# Design review of a nanobody against Butyrivibrio RimI

Target, ribosomal protein S18 acetylase RimI from Butyrivibrio: MYYRLATIEDLTEICNMIEAAKQLMSEQGIEQWDDVYPVYEDFFEDIKKETMYVVLKDGQLAAIYVISEECDGEYLKCKWENKKPCIIHRFCVSPSFQNNGIGKAVLNHIEAQLTEAGYDSVRLDVFTQNPYALRLYEKNGYVKRGFADWRKGRFLLMEKKLDKSADSIFLTEANENYTDELQKFKEEVLQADKDNDDQFAGCMGLRDCSTAKEWIDTL

Starting nanobody (VHH): EVQLLESGGGEVQPGGSLRLSCAASGFTLSDYIMSWYRQAPGKQREWVSVINTKGLTNYAESVKGRFTISRDNAKNTLYLQMSSLRAEDTAVYYCARTSARGGHLTIDSWGQGTLVTVKP

In silico complex, binder last:
Amino acid sequence: MYYRLATIEDLTEICNMIEAAKQLMSEQGIEQWDDVYPVYEDFFEDIKKETMYVVLKDGQLAAIYVISEECDGEYLKCKWENKKPCIIHRFCVSPSFQNNGIGKAVLNHIEAQLTEAGYDSVRLDVFTQNPYALRLYEKNGYVKRGFADWRKGRFLLMEKKLDKSADSIFLTEANENYTDELQKFKEEVLQADKDNDDQFAGCMGLRDCSTAKEWIDTL
Amino acid sequence: EVQLLESGGGEVQPGGSLRLSCAASGFTLSDYIMSWYRQAPGKQREWVSVINTKGLTNYAESVKGRFTISRDNAKNTLYLQMSSLRAEDTAVYYCARTSARGGHLTIDSWGQGTLVTVKP
């Protein structure tokens, strides 16, 4: 996969990918994004600030992400363990590339990129009604530090420490161990739905978390 | 100084209508994403509606089809037209200016609120 800063020429393709992602999330019952946000103007500003990246696989847009030191005021109310953070914003894998390990691969790349840049940690927020994103971050060593209630609902504020040692090797091993814990957790929370192989690929049982209140309470 | 001043609250019968106004000063309202929130007795403040700088709108499910957010840029004023009011719409309504940054449309300025009471 090829990683670079987004340019103005990328805007049309980014907007098309994000509209497809909004449609997919809506079909999955994840109402995180809408017609008000994110929109063209948000991406234009990210590009202008040189904070947005595109990820290309075989010349096709596979993902986007934003990294910056800017964050919402609610971040300031959390007790963080690390002092030199960078924040991931607007991380999205194209619907055409989902369930192919792209999310984990891009996340690992971002962490390495930020380690090289001298940051000691990554911070982010994740919608409690988005089980795919929750699983991704929990399996990859992100730890809850707090939450914020925004117009779409509750988000967890999460942190991961970056280390210049062989952390990627240890993170891979920890992620495998995390899989067993996530499977146990999933079975306890999603008992209403049948567990099968398509649920792991699509997280269909987590889509039926219409009881997001129960999900939030267990996190 | 940024200021948001709500008005138009009052008592109304079920099924009735009210229009709330929010006079903005210290900034150009059309340059910001603007929102309405409300807080019912004993409850947390909740999002009601939003309008972005291009005029695109969205609503909480509980008010969709009954409430309309709009603005008058010449008067620097935000509106919430409420119709088919129900007892559960009783709350203090707040005008809010959204930060120009961050992915959650977080609020950087609040109005003082105006009370809407829907009598049984």

The site lay mostly on target loops and was rich in acidic residues, including D34, D35, E41, D72 and D125. Target V36, Y37, W150, F155 and the long side chain of R151 provided packing surfaces. The binder's CDR2 lay along the stretch from target D34 to E41, CDR3 reached target Y37, D72, D125 and W150, and framework W47 rested against target R151.

All structures and effects were computed, with each mutation judged by its predicted interface and nothing measured in a laboratory. Residues are numbered sequentially along each chain, without an antibody scheme, and all mutations are in the binder.

## 1. V50M

V50M in CDR2 was predicted to be severely damaging relative to the starting design. The valine had packed against target V36, whereas the methionine variant could not be placed reliably. This suggests there was room for a compact branched side chain but not a longer one.

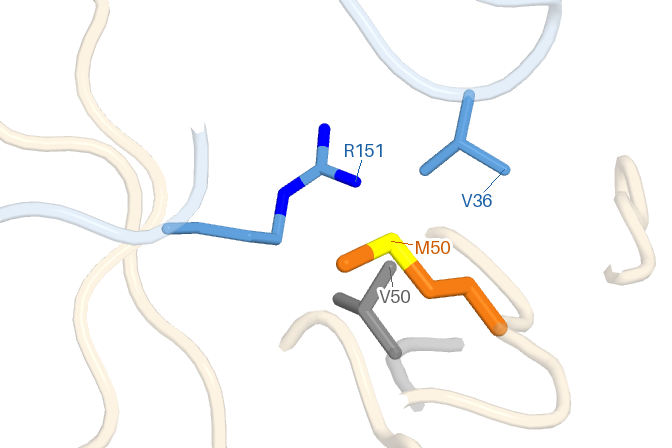
V50M near target V36 and R151, with the old side chain in gray, the new one in orange and target residues in blue. The close-ups each come from a single predicted structure, whose polar contacts are dashed; the description keeps to bonds found in a majority of the models.

## 2. T57N

With T57N in CDR2, the modelled interface improved, and this variant became the current lead. Threonine and asparagine both only grazed target V36, so the contacts did not explain the gain.

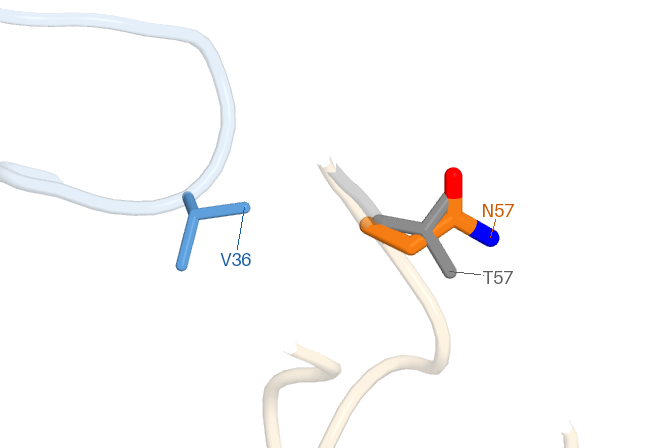
T57N beside target V36, with the previous binder superimposed on the new pose.

## 3. H104K

H104K in CDR3 made predicted affinity fall sharply. The histidine had hydrogen-bonded to target D125 and packed against D125, W150 and F155; with lysine, no dependable binding mode emerged. A positive charge near the aspartate was apparently no substitute for a flat ring that could both pack and hydrogen-bond.

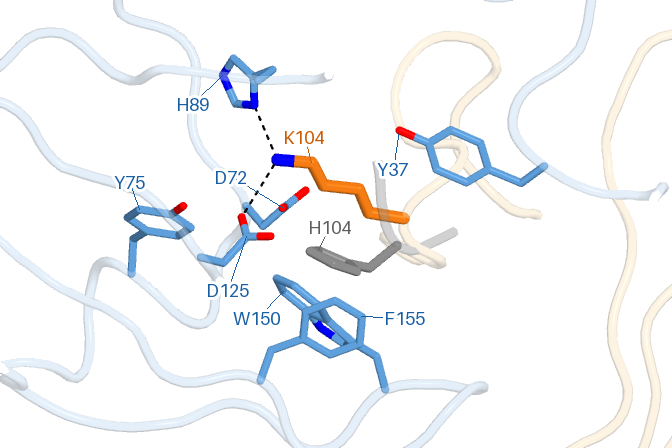
H104K among target Y37, D72, D125, W150 and F155.

## 4. H104Y

H104Y was predicted to be strongly deleterious. The binder's placement became uncertain, leaving no trustworthy counterpart to the histidine's contacts with target D125, W150 and F155. Tyrosine kept an aromatic ring but was probably too long for the space. Along with the lysine result, this pointed to a need for histidine's particular size and polarity.

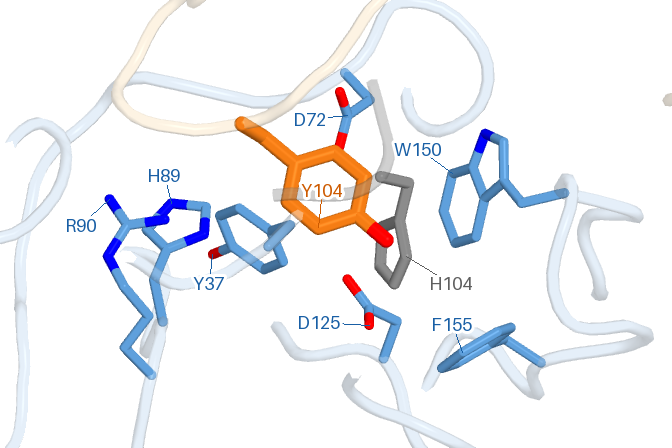
H104Y overlaid on the earlier pose, with target D72, H89, D125, W150 and F155.

## 5. N57T + R101P

Under N57T + R101P, the modelled interface deteriorated greatly, and no convincing complex was obtained. Binder N57 had made only glancing contact with target V36, while R101 in CDR3 had formed a salt bridge with target E70, despite lying near target K49. Proline removed that charge and may have distorted the loop, but its effect could not be separated from the reversal at position 57.

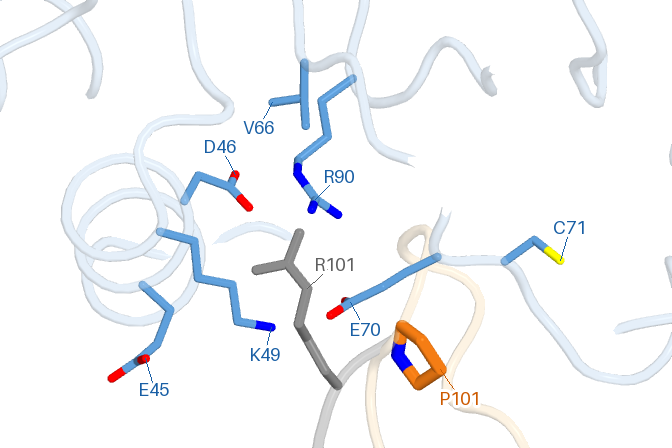
R101P with nearby target residues including D46, K49, E70 and R90.

## 6. Y32N + K54H + G103Y + H104I

The combination Y32N + K54H + G103Y + H104I was predicted to diminish binding drastically and gave no reliable pose. In the current lead, Y32 in CDR1 had no persistent target contact, K54 formed a salt bridge with target E41, and G103 brushed target Y37, D72 and R90. Isoleucine could not reproduce the H104 side-chain hydrogen bond to target D125. Crowding at 103 or a weaker salt bridge at 54 may also have contributed, though no single cause was isolated.

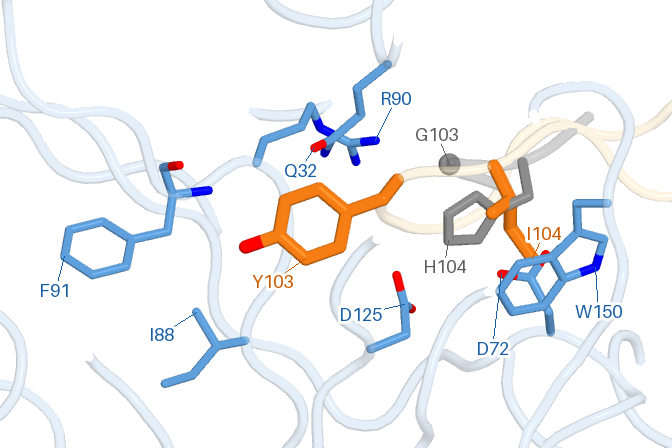
G103Y + H104I overlaid on the earlier pose, near target D72, R90, D125 and W150.

## 7. T106Y

Predicted affinity fell with T106Y in CDR3. Threonine's hydrogen bond to target D72 gave way to tyrosine packing on that residue, and the binder shifted. Binder V50 gained contact with target R151, while H104 stopped packing against target D125. The large ring may have pushed CDR3 out of its preferred seat.

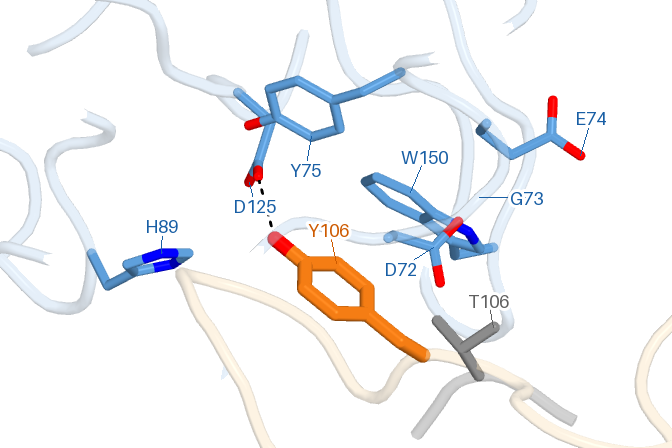
T106Y near target D72, E74, Y75, D125 and W150.

## 8. S99K

S99K in CDR3 was predicted to be advantageous and joined T57N in the current lead. Neither residue at 99 contacted the target consistently, and binder T106 even lost its hydrogen bond to target D72. Longer-range attraction to the acidic site was possible, but direct contacts offered no explanation.

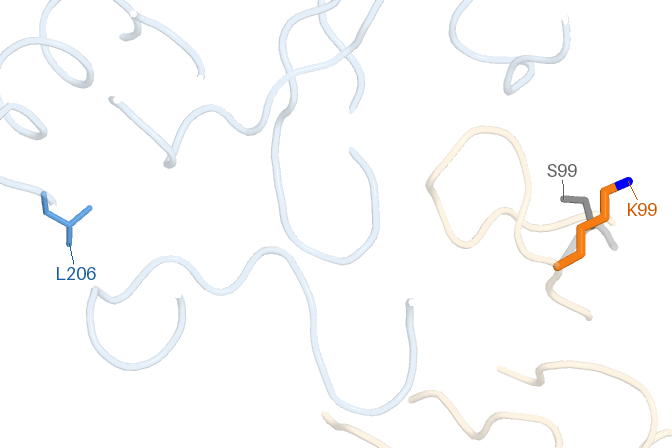
S99K shown with target L206.

## 9. T106H

T106H was predicted to diminish binding and was not kept. Threonine had still packed against target D72, whereas histidine hardly reached it. In this background, the ring seemed to give up a close contact without supplying another.

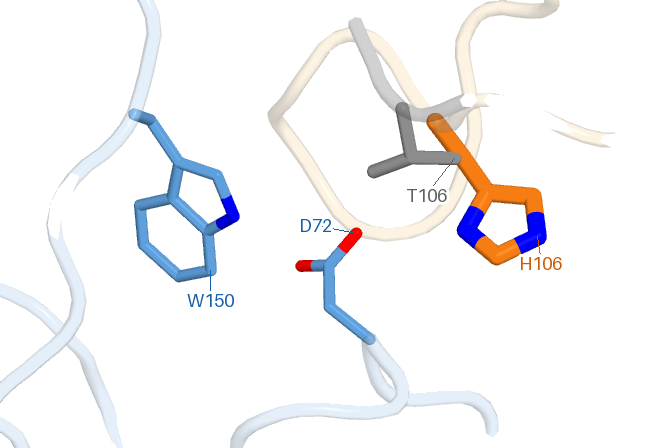
T106H beside target D72 and W150.

## 10. N57T + T106H

Pairing N57T + T106H was predicted to be highly damaging. H106 again made little contact with target D72, and position 57 still only skimmed target V36. The backbone of binder G102 exchanged a hydrogen bond to target H89 for bonds to Y37 and R90. The larger loss than with T106H alone supported a preference for asparagine at 57.

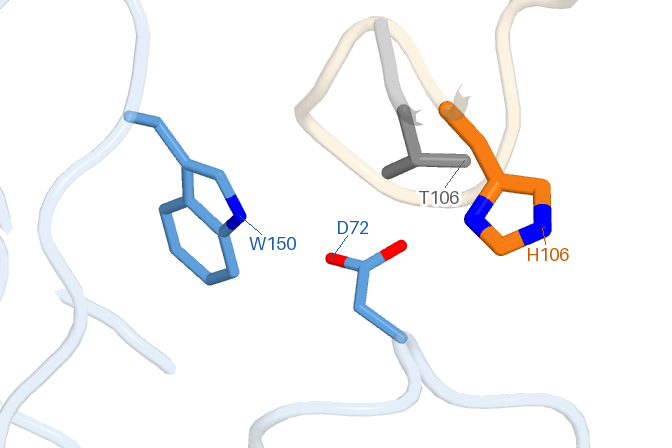
The T106H mutation of this pair, with target D72 and W150.

## 11. L56K + A100P

L56K + A100P was predicted to boost binding, and both mutations entered the current lead. In CDR2, K56 packed against target D35, which leucine had only brushed. In CDR3, P100 preserved alanine's contact with target Y37. Binder T106 traded packing for a hydrogen bond to target D72, and the G103 backbone lost its bond to target Y37. Lysine may have suited the acidic loop and proline may have stiffened CDR3, but neither was tested alone.

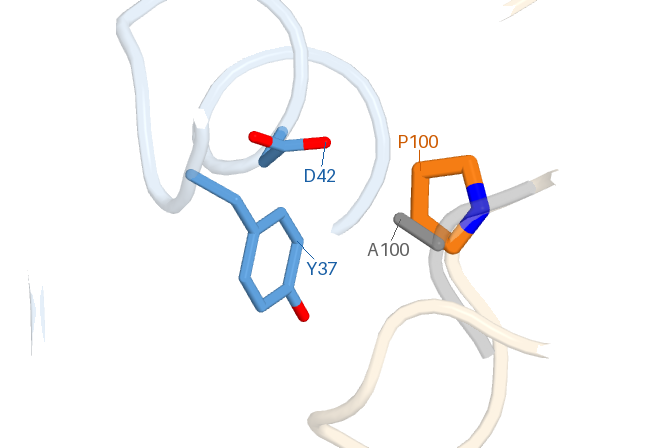
A100P next to target Y37 and D42.

## 12. K56S + K99S

The modelled interface deteriorated with K56S + K99S, so the current lead stood. S56 packed against target V36 as well as D35, position 99 remained without a lasting contact, and binder T106 regained packing on target D72. These contacts did not account for the decline, although removing two positive charges could have weakened attraction to the acidic surface.

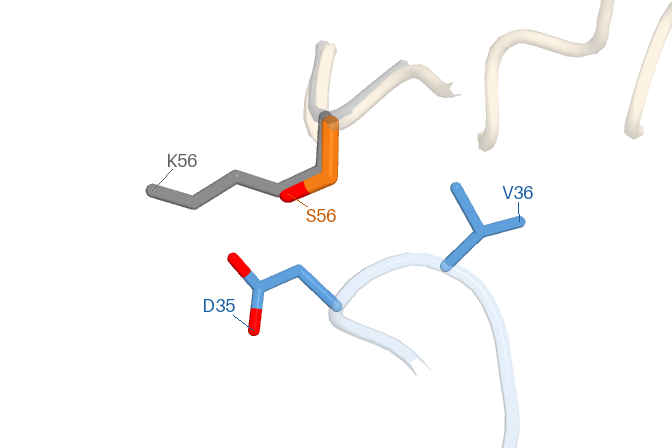
K56S beside target D35 and V36.

## 13. K56S + K99S + T106H + I107V

With K56S + K99S + T106H + I107V, predicted affinity rose, and all four mutations were carried forward. H106 retained threonine's hydrogen bond to target D72 and added packing against D72 and W150. The CDR3 backbone gained hydrogen bonds from G102 to target R90 and from G103 and H104 to target D72, while R101 lost its packing on target E70. S56 lay against target D35 and V36, and positions 99 and 107 had no stable target contact before or after.

Since the two serines alone had been unfavorable, the gain depended on adding T106H + I107V. Yet T106H had been predicted to be deleterious earlier. Its new surroundings, perhaps V107 or P100, may have let the loop seat the ring differently.

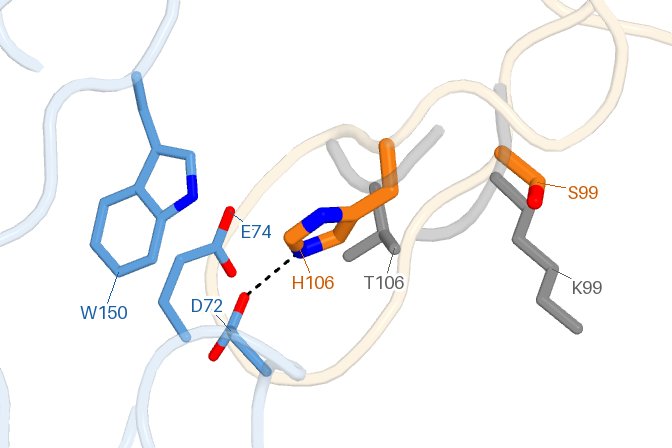
T106H + K99S, shown with target D72, E74 and W150.

## 14. N58D

N58D in CDR2 caused a steep fall in predicted affinity. Asparagine had hydrogen-bonded to target D34, whereas aspartate put a negative charge beside it. A new salt bridge to target R151 apparently could not offset the repulsion. CDR3 also changed: it regained contacts with target E70 and Y37, but lost the G103 and H104 backbone bonds to target D72 and the H106 packing on target W150.

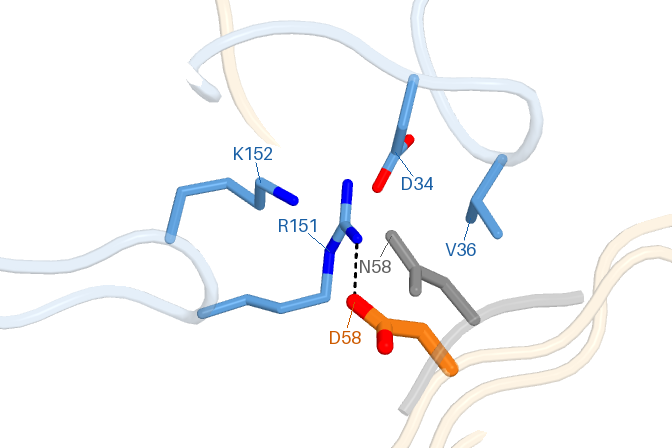
N58D among target D34, V36, R151 and K152.

## 15. L105Y

L105Y in CDR3 was predicted to be severely deleterious. Leucine had packed against target Y37 and R151. Tyrosine kept those contacts, added target W150, K152 and F155, and hydrogen-bonded to the backbone of target Q32. However, the pose moved, binder P100 left target Y37, and the G103 and H104 backbone bonds to target D72 disappeared. The extra local contacts probably came at the expense of the whole loop's fit.

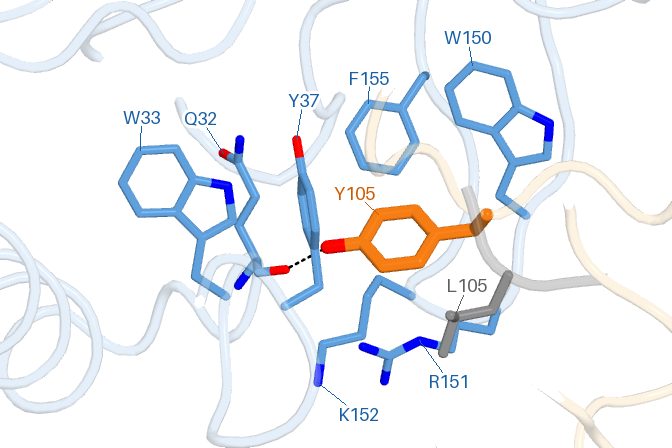
L105Y surrounded by target Q32, Y37, W150, R151, K152 and F155.

## The final design and what the target favors

The best design overall was variant 13: EVQLLESGGGEVQPGGSLRLSCAASGFTLSDYIMSWYRQAPGKQREWVSVINTKGSNNYAESVKGRFTISRDNAKNTLYLQMSSLRAEDTAVYYCARTSPRGGHLHVDSWGQGTLVTVKP

It differed from the start by L56S + T57N + A100P + T106H + I107V. Its modelled interface was confidently predicted and greatly improved over that of the starting design.

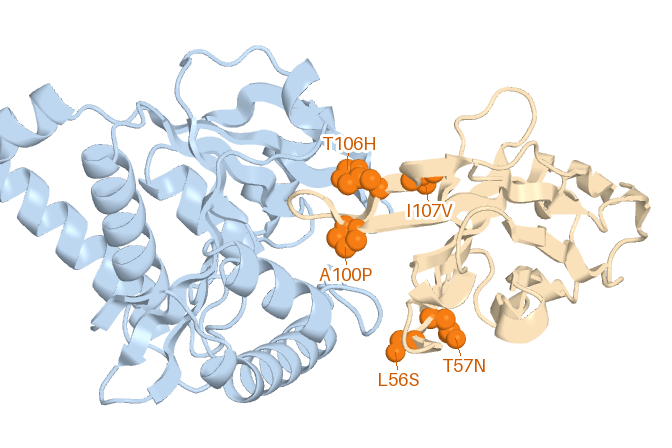
The final complex, with the target in pale blue, the binder in pale orange and side chains that differ from the start as orange spheres.

In CDR3, the predictions favored histidine at 104 against target D125, W150 and F155, and leucine at 105 against target Y37 and R151. Glycines at 102 and 103 offered backbone hydrogen bonds to target R90 and D72, with P100 resting on target Y37. Position 106 did best when closely engaged with target D72, through threonine or, in the final background with V107, through histidine.

In CDR2, they favored compact valine at 50 against target V36, a neutral hydrogen-bonding amide at 58 beside target D34, and asparagine over threonine at 57. The best model also retained N52 bonded to the backbone of target D35 and V36, K54 paired with target E41, and framework W47 against target R151, though none of these was varied alone.

The predictions argued against methionine at 50, lysine at 104, tyrosine at 104, 105 or 106, and a negative charge at 58. Overall, they favored side chains that preserved the fit of both loops over those that merely added contacts.